The surface covered by this nanobody, on a cold-shock protein from Sphingomonadaceae, runs across acid-rich strands to a short helix and neighbouring loops. The structures and binding effects described here, however plausible, are computed rather than measured.

Target sequence: MPRGTRHELFGILLGGDPYTVLRVADGGEWRLDCPRSCRHLLGQKVRVVGTRSDFDMLDVEQIEPA

Starting nanobody: QVQLVESGGALVQPGGSLRLSCAASGFTFSGDSSRWYRQAPGKEREWVAGIPATGGHPSYEDSVEGRFTISRDDARNTVYLQMNSLKPEDTAVYYCTKRNWDDRNLRATFYWGQGTQVTVSS

Co-folded model of the target and the binder:
């Protein structure tokens, strides 16, 4: 997928440093550029909307429990 | 009042260079991501480049990678887009944006500038 495209993804929000990680159903993982407040959702199934900014990385625009 | 002001757009010849600036007032760029978009006449606005909130790697749309460089100067509260090897297809109004994150709702809104015109023509 080209960088700069917008995506809606669903998965489990996992911890990481410096970035949290979204693990999606197909086994893929996405690093998330998401402010610290996103960490309140660690361990939960979430819906994430963001712009792809690097290999497997999203600049997050919205995150919510799914 | 929150405001973003772009500057630096001009008429240049193909192969030329420009540096765009995006100055913020009423808030700071530090601690959040910023992006440049562009819109050519009759086309949809497209993402050009982004710089993450802290220390992360900038990213670029494929057609500008290697030619454009986004940077941030926190001391001057300004984001830049250095554009080299300009082509006629780079002609557009360029907009900067800043992500404004709402910790309560876990979602972004975006502040936008008014835009600066870049024209690449012989």
């Amino acid at each position: 997928m080209p960088r700069g495209t917008r995506h809606e993804l669903f998965g489990i929000l996992l911890g990481g440093d410096p970035y949290t990680v979204l693990r999606v159903a197909d086994g893929g993982e996405w690093r998330l550029d998401c402010p610290r407040s996103c960490r309140h959702l660690l361990g939960q199934k979430v819906r994430v909307v963001g712009t792809r900014s690097d290999f497997d990385m999203l600049d997050v625009e919205q995150i919510e429990p799914a | 009042q929150v405001q973003l002001v772009e500057s630096g757009g001009a008429l240049v010849q193909p192969g030329g260079s420009l540096r765009l600036s995006c100055a913020a007032s009423g808030f700071t760029f530090s601690g959040d991501s910023s992006r440049w978009y562009r819109q050519a006449p009759g086309k949809e606005r497209e993402w050009v480049a982004g710089i993450p909130a802290t220390g992360g790697h900038p990213s670029y749309e494929d057609s500008v990678e290697g030619r454009f460089t986004i940077s941030r100067d926190d001391a001057r509260n300004t984001v830049y887009l250095q554009m080299n090897s300009l082509k006629p297809e780079d002609t557009a109004v360029y907009y900067c944006t800043k992500r404004n994150w709402d910790d309560r709702n876990l979602r972004a809104t975006f502040y936008w500038g008014q835009g600066t015109q870049v024209t690449v023509s012989s």

Numbering is sequential along each chain, not by an antibody scheme. Every substitution is in the binder, and each mutant is built from and compared with the incumbent, the best design so far.

Does the S30G, A53H, T54I mutant gain or lose affinity compared with the start?

Prediction: It should gain affinity. In CDR2, A53 only grazes target D33, whereas H53 packs against it and hydrogen-bonds through both backbone and side chain. Positions 30 and 54 make no lasting contact before or after, so histidine is the likeliest contributor, though it is not tested alone. All three substitutions carry forward.

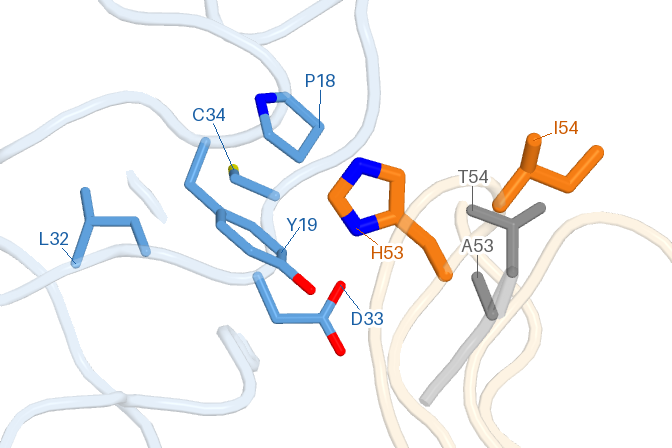
A53H and T54I near target P18, Y19 and D33, with old side chains gray, new ones orange and target residues blue. The close-ups each come from a single predicted structure, whose polar contacts are dashed; only those that persist from model to model count as bonds in the text.

Assume S59L, R99M and R107T are introduced. Is binding predicted to drop?

Prediction: Yes, sharply, and no reliable bound arrangement emerges. The incumbent's R99, in CDR3, forms salt bridges with target D33 and D59, which uncharged methionine cannot do. Binder S59's hydrogen bond to target S53 and binder R107's salt bridge to target E64 are also at stake.

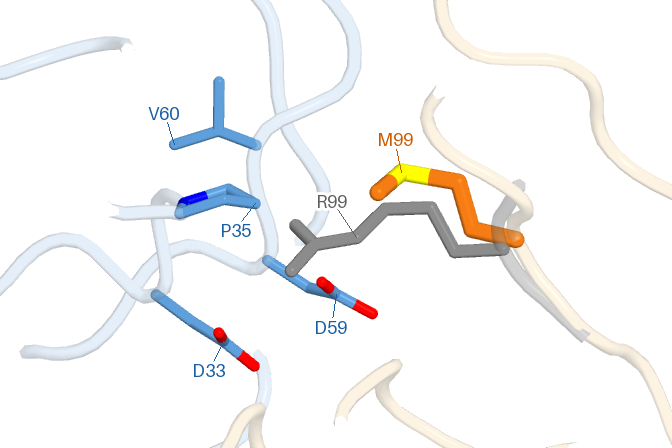
R99M, overlaid on the incumbent's pose, with target D33, P35, D59 and V60.

Might the R35Y, S59H, R107H mutant bind more poorly?

Prediction: Yes, poorer binding is expected. Y35 in CDR1 still rests against target D59, and H107 against target Q62, but the arginines' salt bridges to D59 and E64 disappear. H59 adds packing with target S53 and D54, apparently too little to compensate.

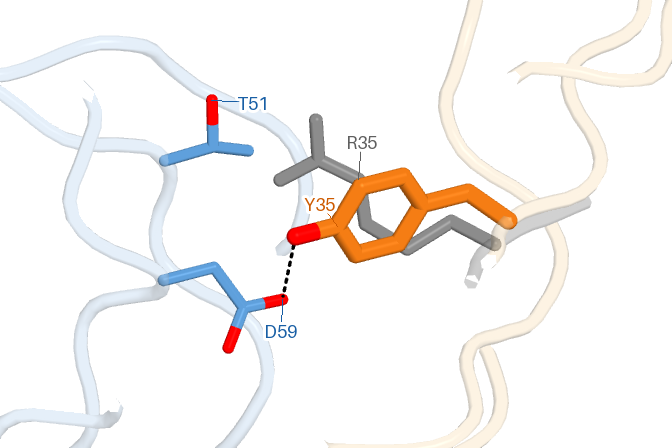
R35Y beside target T51 and D59.

Does combining H53P, R99G and D103G improve binding, or is it a liability?

Prediction: It is a severe liability in the model, which cannot place the binder with confidence. The glycines remove side chains that engage target D33, D59 and S37, while proline lacks histidine's hydrogen-bond donors. Any of these losses could matter.

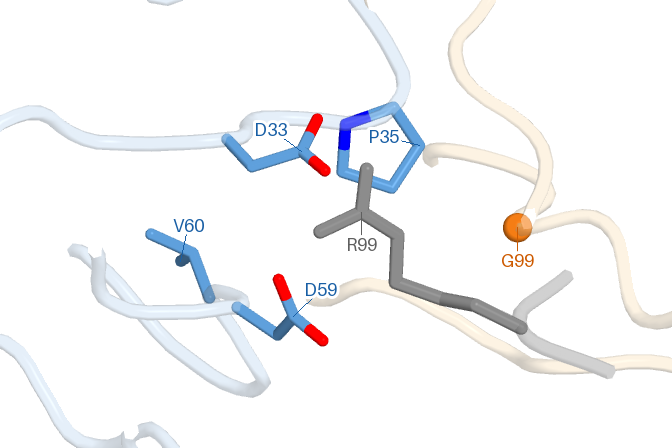
R99G with target D33, P35, D59 and V60.

How would you describe the impact of R35Y, G56M and W101N on binding?

Prediction: Strongly negative, most likely, with no convincing complex. The incumbent's W101, in CDR3, lies against target C34, P35, C38, V60 and I63. Small, polar asparagine probably cannot cover this nonpolar patch. R35Y also removes a charge, and G56M adds bulk near target Y19.

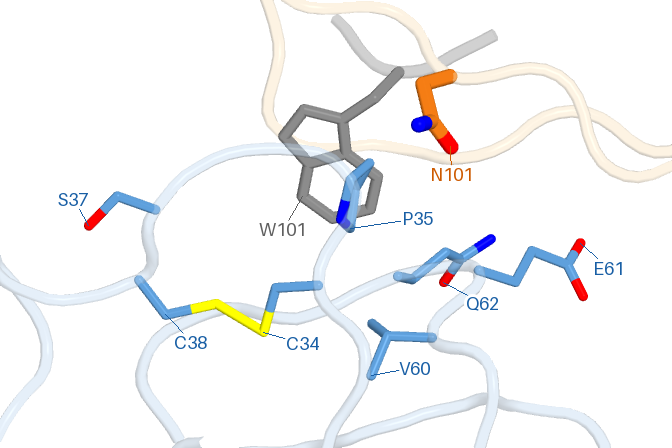
W101N among target C34, P35, C38 and V60.

Does the D103Y, F110L mutant gain or lose affinity?

Prediction: It is expected to lose a great deal, and its placement is uncertain. In the incumbent's CDR3, D103 hydrogen-bonds to S37 on the target helix, and F110 leans on target E61. Tyrosine may crowd the first site, or leucine may fit the second poorly.

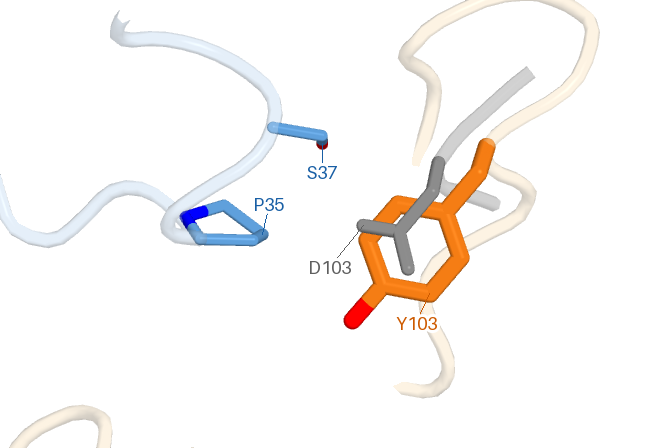
D103Y beside target P35 and S37.

Suppose H53M and W101F are introduced. Is binding predicted to drop?

Prediction: Yes, it is predicted to drop. F101 still meets target P35, C38 and V60, but loses tryptophan's reach to C34 and I63 and its hydrogen bond to S37. M53 gains packing with target Y19 and C34 while giving up the side-chain hydrogen bond to D33. Nonpolar contact alone seems insufficient.

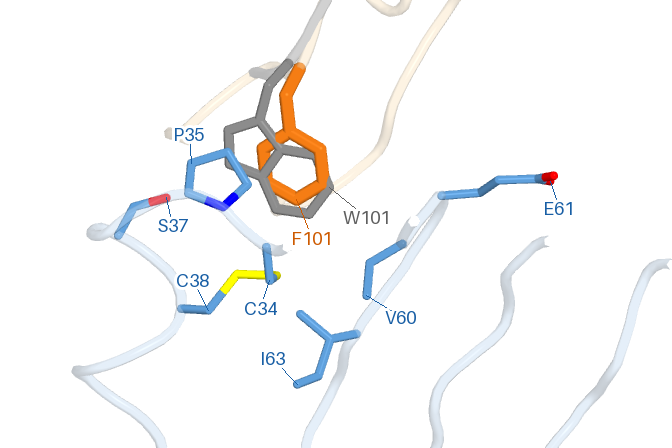
W101F with target C34, P35, S37, C38, V60 and I63.

Might W101S, D103L and A108R together weaken binding?

Prediction: Yes, much poorer binding is expected, without a dependable docking geometry. Serine lacks tryptophan's broad face, and leucine cannot reproduce aspartate's hydrogen bond to target S37. Binder A108 pairs backbones with target E61, where arginine may be hard to accommodate despite its attractive charge.

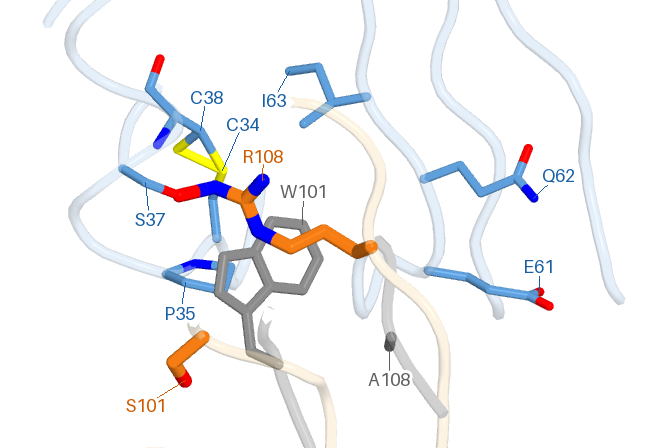
W101S and A108R near target P35, C38, E61 and I63.

Does pairing R35H with I54T improve binding, or is it a liability?

Prediction: It improves modelled binding. H35 trades the salt bridge with target D59 for a hydrogen bond, and binder F110 gains contact with D59. Where I54 has no stable partner, T54 touches and hydrogen-bonds to target Y19, a plausible source of the gain. This mutant becomes the incumbent.

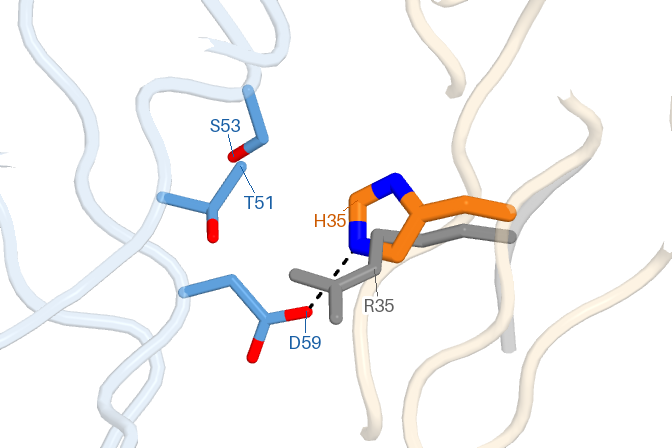
R35H with target T51, S53 and D59.

What impact would you expect from H35E and R99Y?

Prediction: A very negative one, most likely, as no trustworthy complex is found. Both original residues engage target D59. Glutamate would put a like charge beside that acid, while tyrosine removes the positive charge that pairs with it and with target D33.

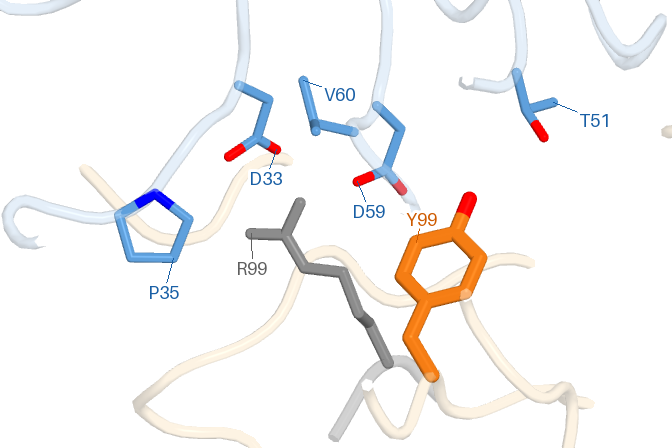
R99Y, overlaid on the incumbent's pose, near target D33, D59 and V60.

Does the H53A, T54I, N100K mutant gain or lose affinity?

Prediction: It should lose affinity. A53 keeps only the backbone hydrogen bond to target D33, and I54 exchanges threonine's contacts with target Y19 for packing against P18. Position 100 has no consistent contact either way, which points toward the lost CDR2 hydrogen bonds.

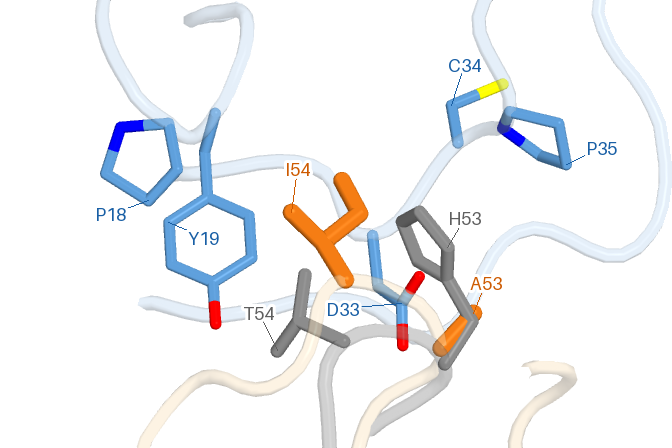
T54I and H53A near target P18, Y19 and D33.

Assume R99M, A108R and F110A are introduced. Is binding predicted to drop?

Prediction: Yes, steeply, leaving the binding mode unresolved. R99M forfeits the salt bridges to target D33 and D59, and the other substitutions alter residues lying against target E61. An arginine elsewhere in CDR3 apparently cannot make up for these losses.

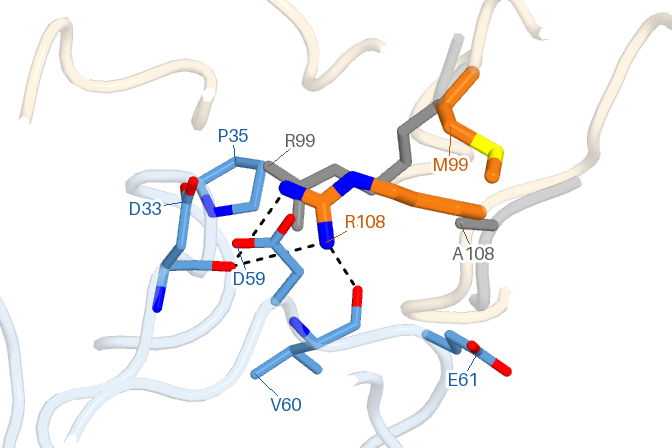
A108R and R99M with target D33, D59 and E61.

Might the H53A, P58T, N100R mutant bind more poorly?

Prediction: Yes, it should bind less well. Alanine again gives up histidine's side-chain contacts with target D33, and binder T54 stops packing against target Y19. Positions 58 and 100 hold no steady contact before or after, strengthening the case for H53.

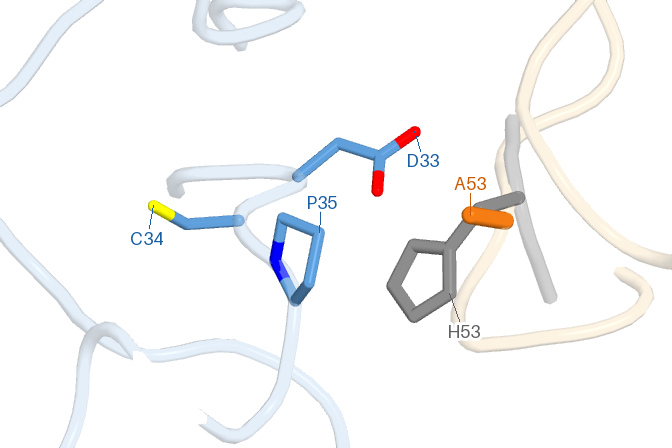
H53A beside target D33, C34 and P35.

Do H53M, R99I and L106R improve binding, or are they a liability?

Prediction: They are computed to be a major liability, with no credible bound structure. Two polar partners of target D33 become nonpolar. Meanwhile, binder L106, which nestles against target L41 and I63, gives way to a charged residue that probably suits them poorly.

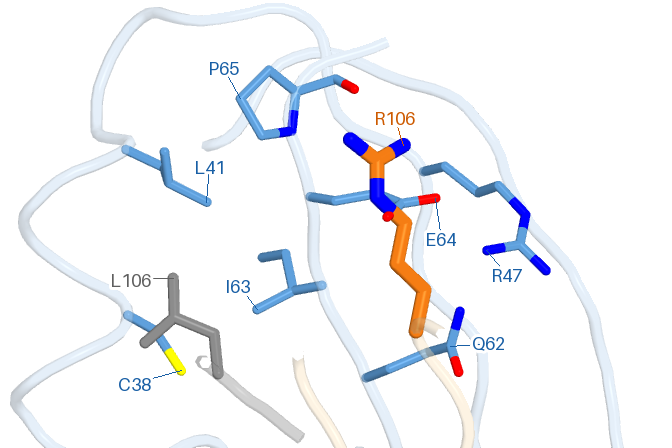
L106R, overlaid on the incumbent's pose, near target C38, L41 and I63.

How would you describe the impact of H35R, P52S and N105L?

Prediction: Positive, most likely. R35 replaces histidine's hydrogen bond to target D59 with salt bridges to D59 and E61 and a hydrogen bond to T51. P52 merely brushes target Y19, whereas S52 packs against it and hydrogen-bonds to it. Binder H53 and T54 also gain contact with target Y19 and P18, respectively, while position 105 remains without a steady partner. Either R35 or S52, or both, could explain the gain. All three substitutions carry forward.

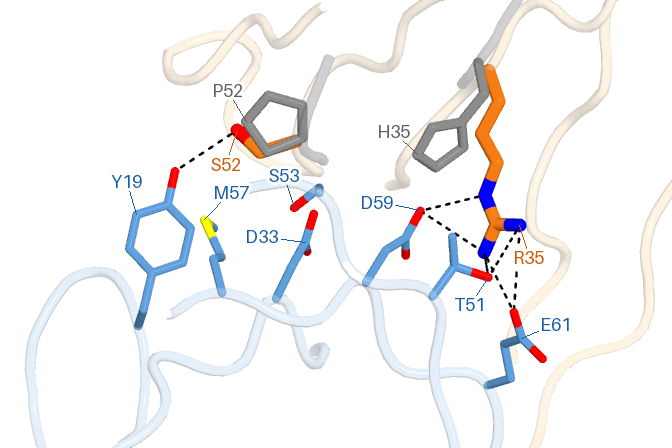
H35R and P52S with target Y19, T51, D59 and E61.

Does the S52W, H53N, F110H mutant gain or lose affinity?

Prediction: A large loss is expected. W52 reaches more of the target, including L32 and M57, but positions 52 and 54 both lose their hydrogen bonds to target Y19. N53 keeps the hydrogen bonds to target D33 without the packing, and H110 still touches target E61. The bulky tryptophan may disturb the fit of CDR2.

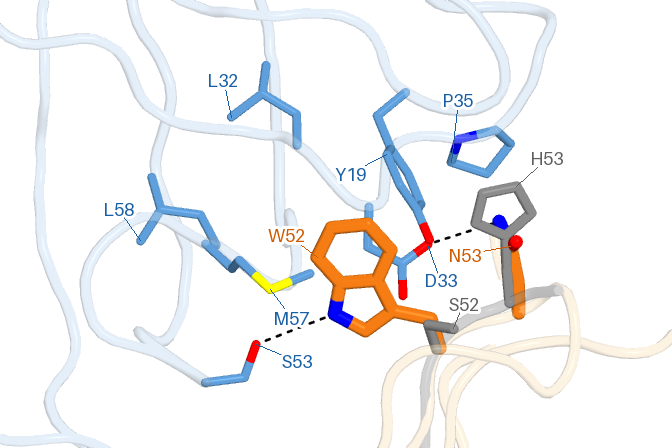
S52W and H53N near target Y19, L32, D33 and M57.

The best design overall is the H35R, P52S, N105L mutant. It differs from the start by S30G, P52S, A53H and N105L, and is predicted to bind far better, with a confidently modelled interface.

Final sequence: QVQLVESGGALVQPGGSLRLSCAASGFTFGGDSSRWYRQAPGKEREWVAGISHTGGHPSYEDSVEGRFTISRDDARNTVYLQMNSLKPEDTAVYYCTKRNWDDRLLRATFYWGQGTQVTVSS

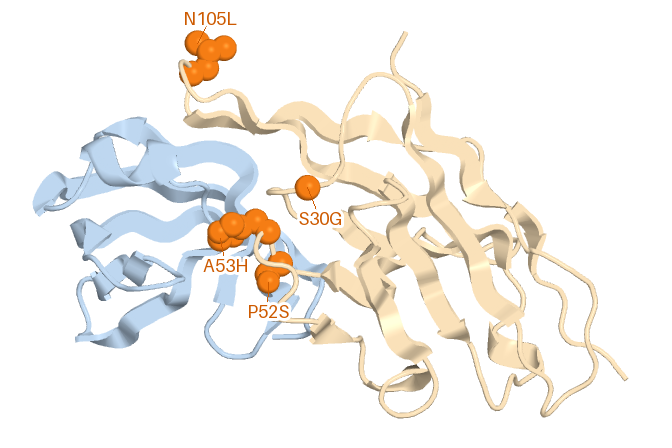
The final complex, with the target pale blue, the binder pale orange and side chains that differ from the start as orange spheres.

For this target, the predictions favor positive charge aimed at the acidic strands: binder R99 between target D33 and D59, supported by R35, where histidine also appears workable. In CDR2, they favor H53 against target D33, flanked by small hydroxyl-bearing residues, S52 and T54, that hydrogen-bond to target Y19. By the target helix, they favor the binder's large aromatic W101, nonpolar L106 and hydrogen-bonding D103, with small A108 and aromatic F110 along target E61.

Because substitutions come in groups, these preferences are inferences. Still, every mutant replacing R99 or W101 is predicted to bind worse, and the results also argue against an acid at binder position 35, great bulk at 52, and trading well-placed hydrogen bonds or salt bridges for extra packing.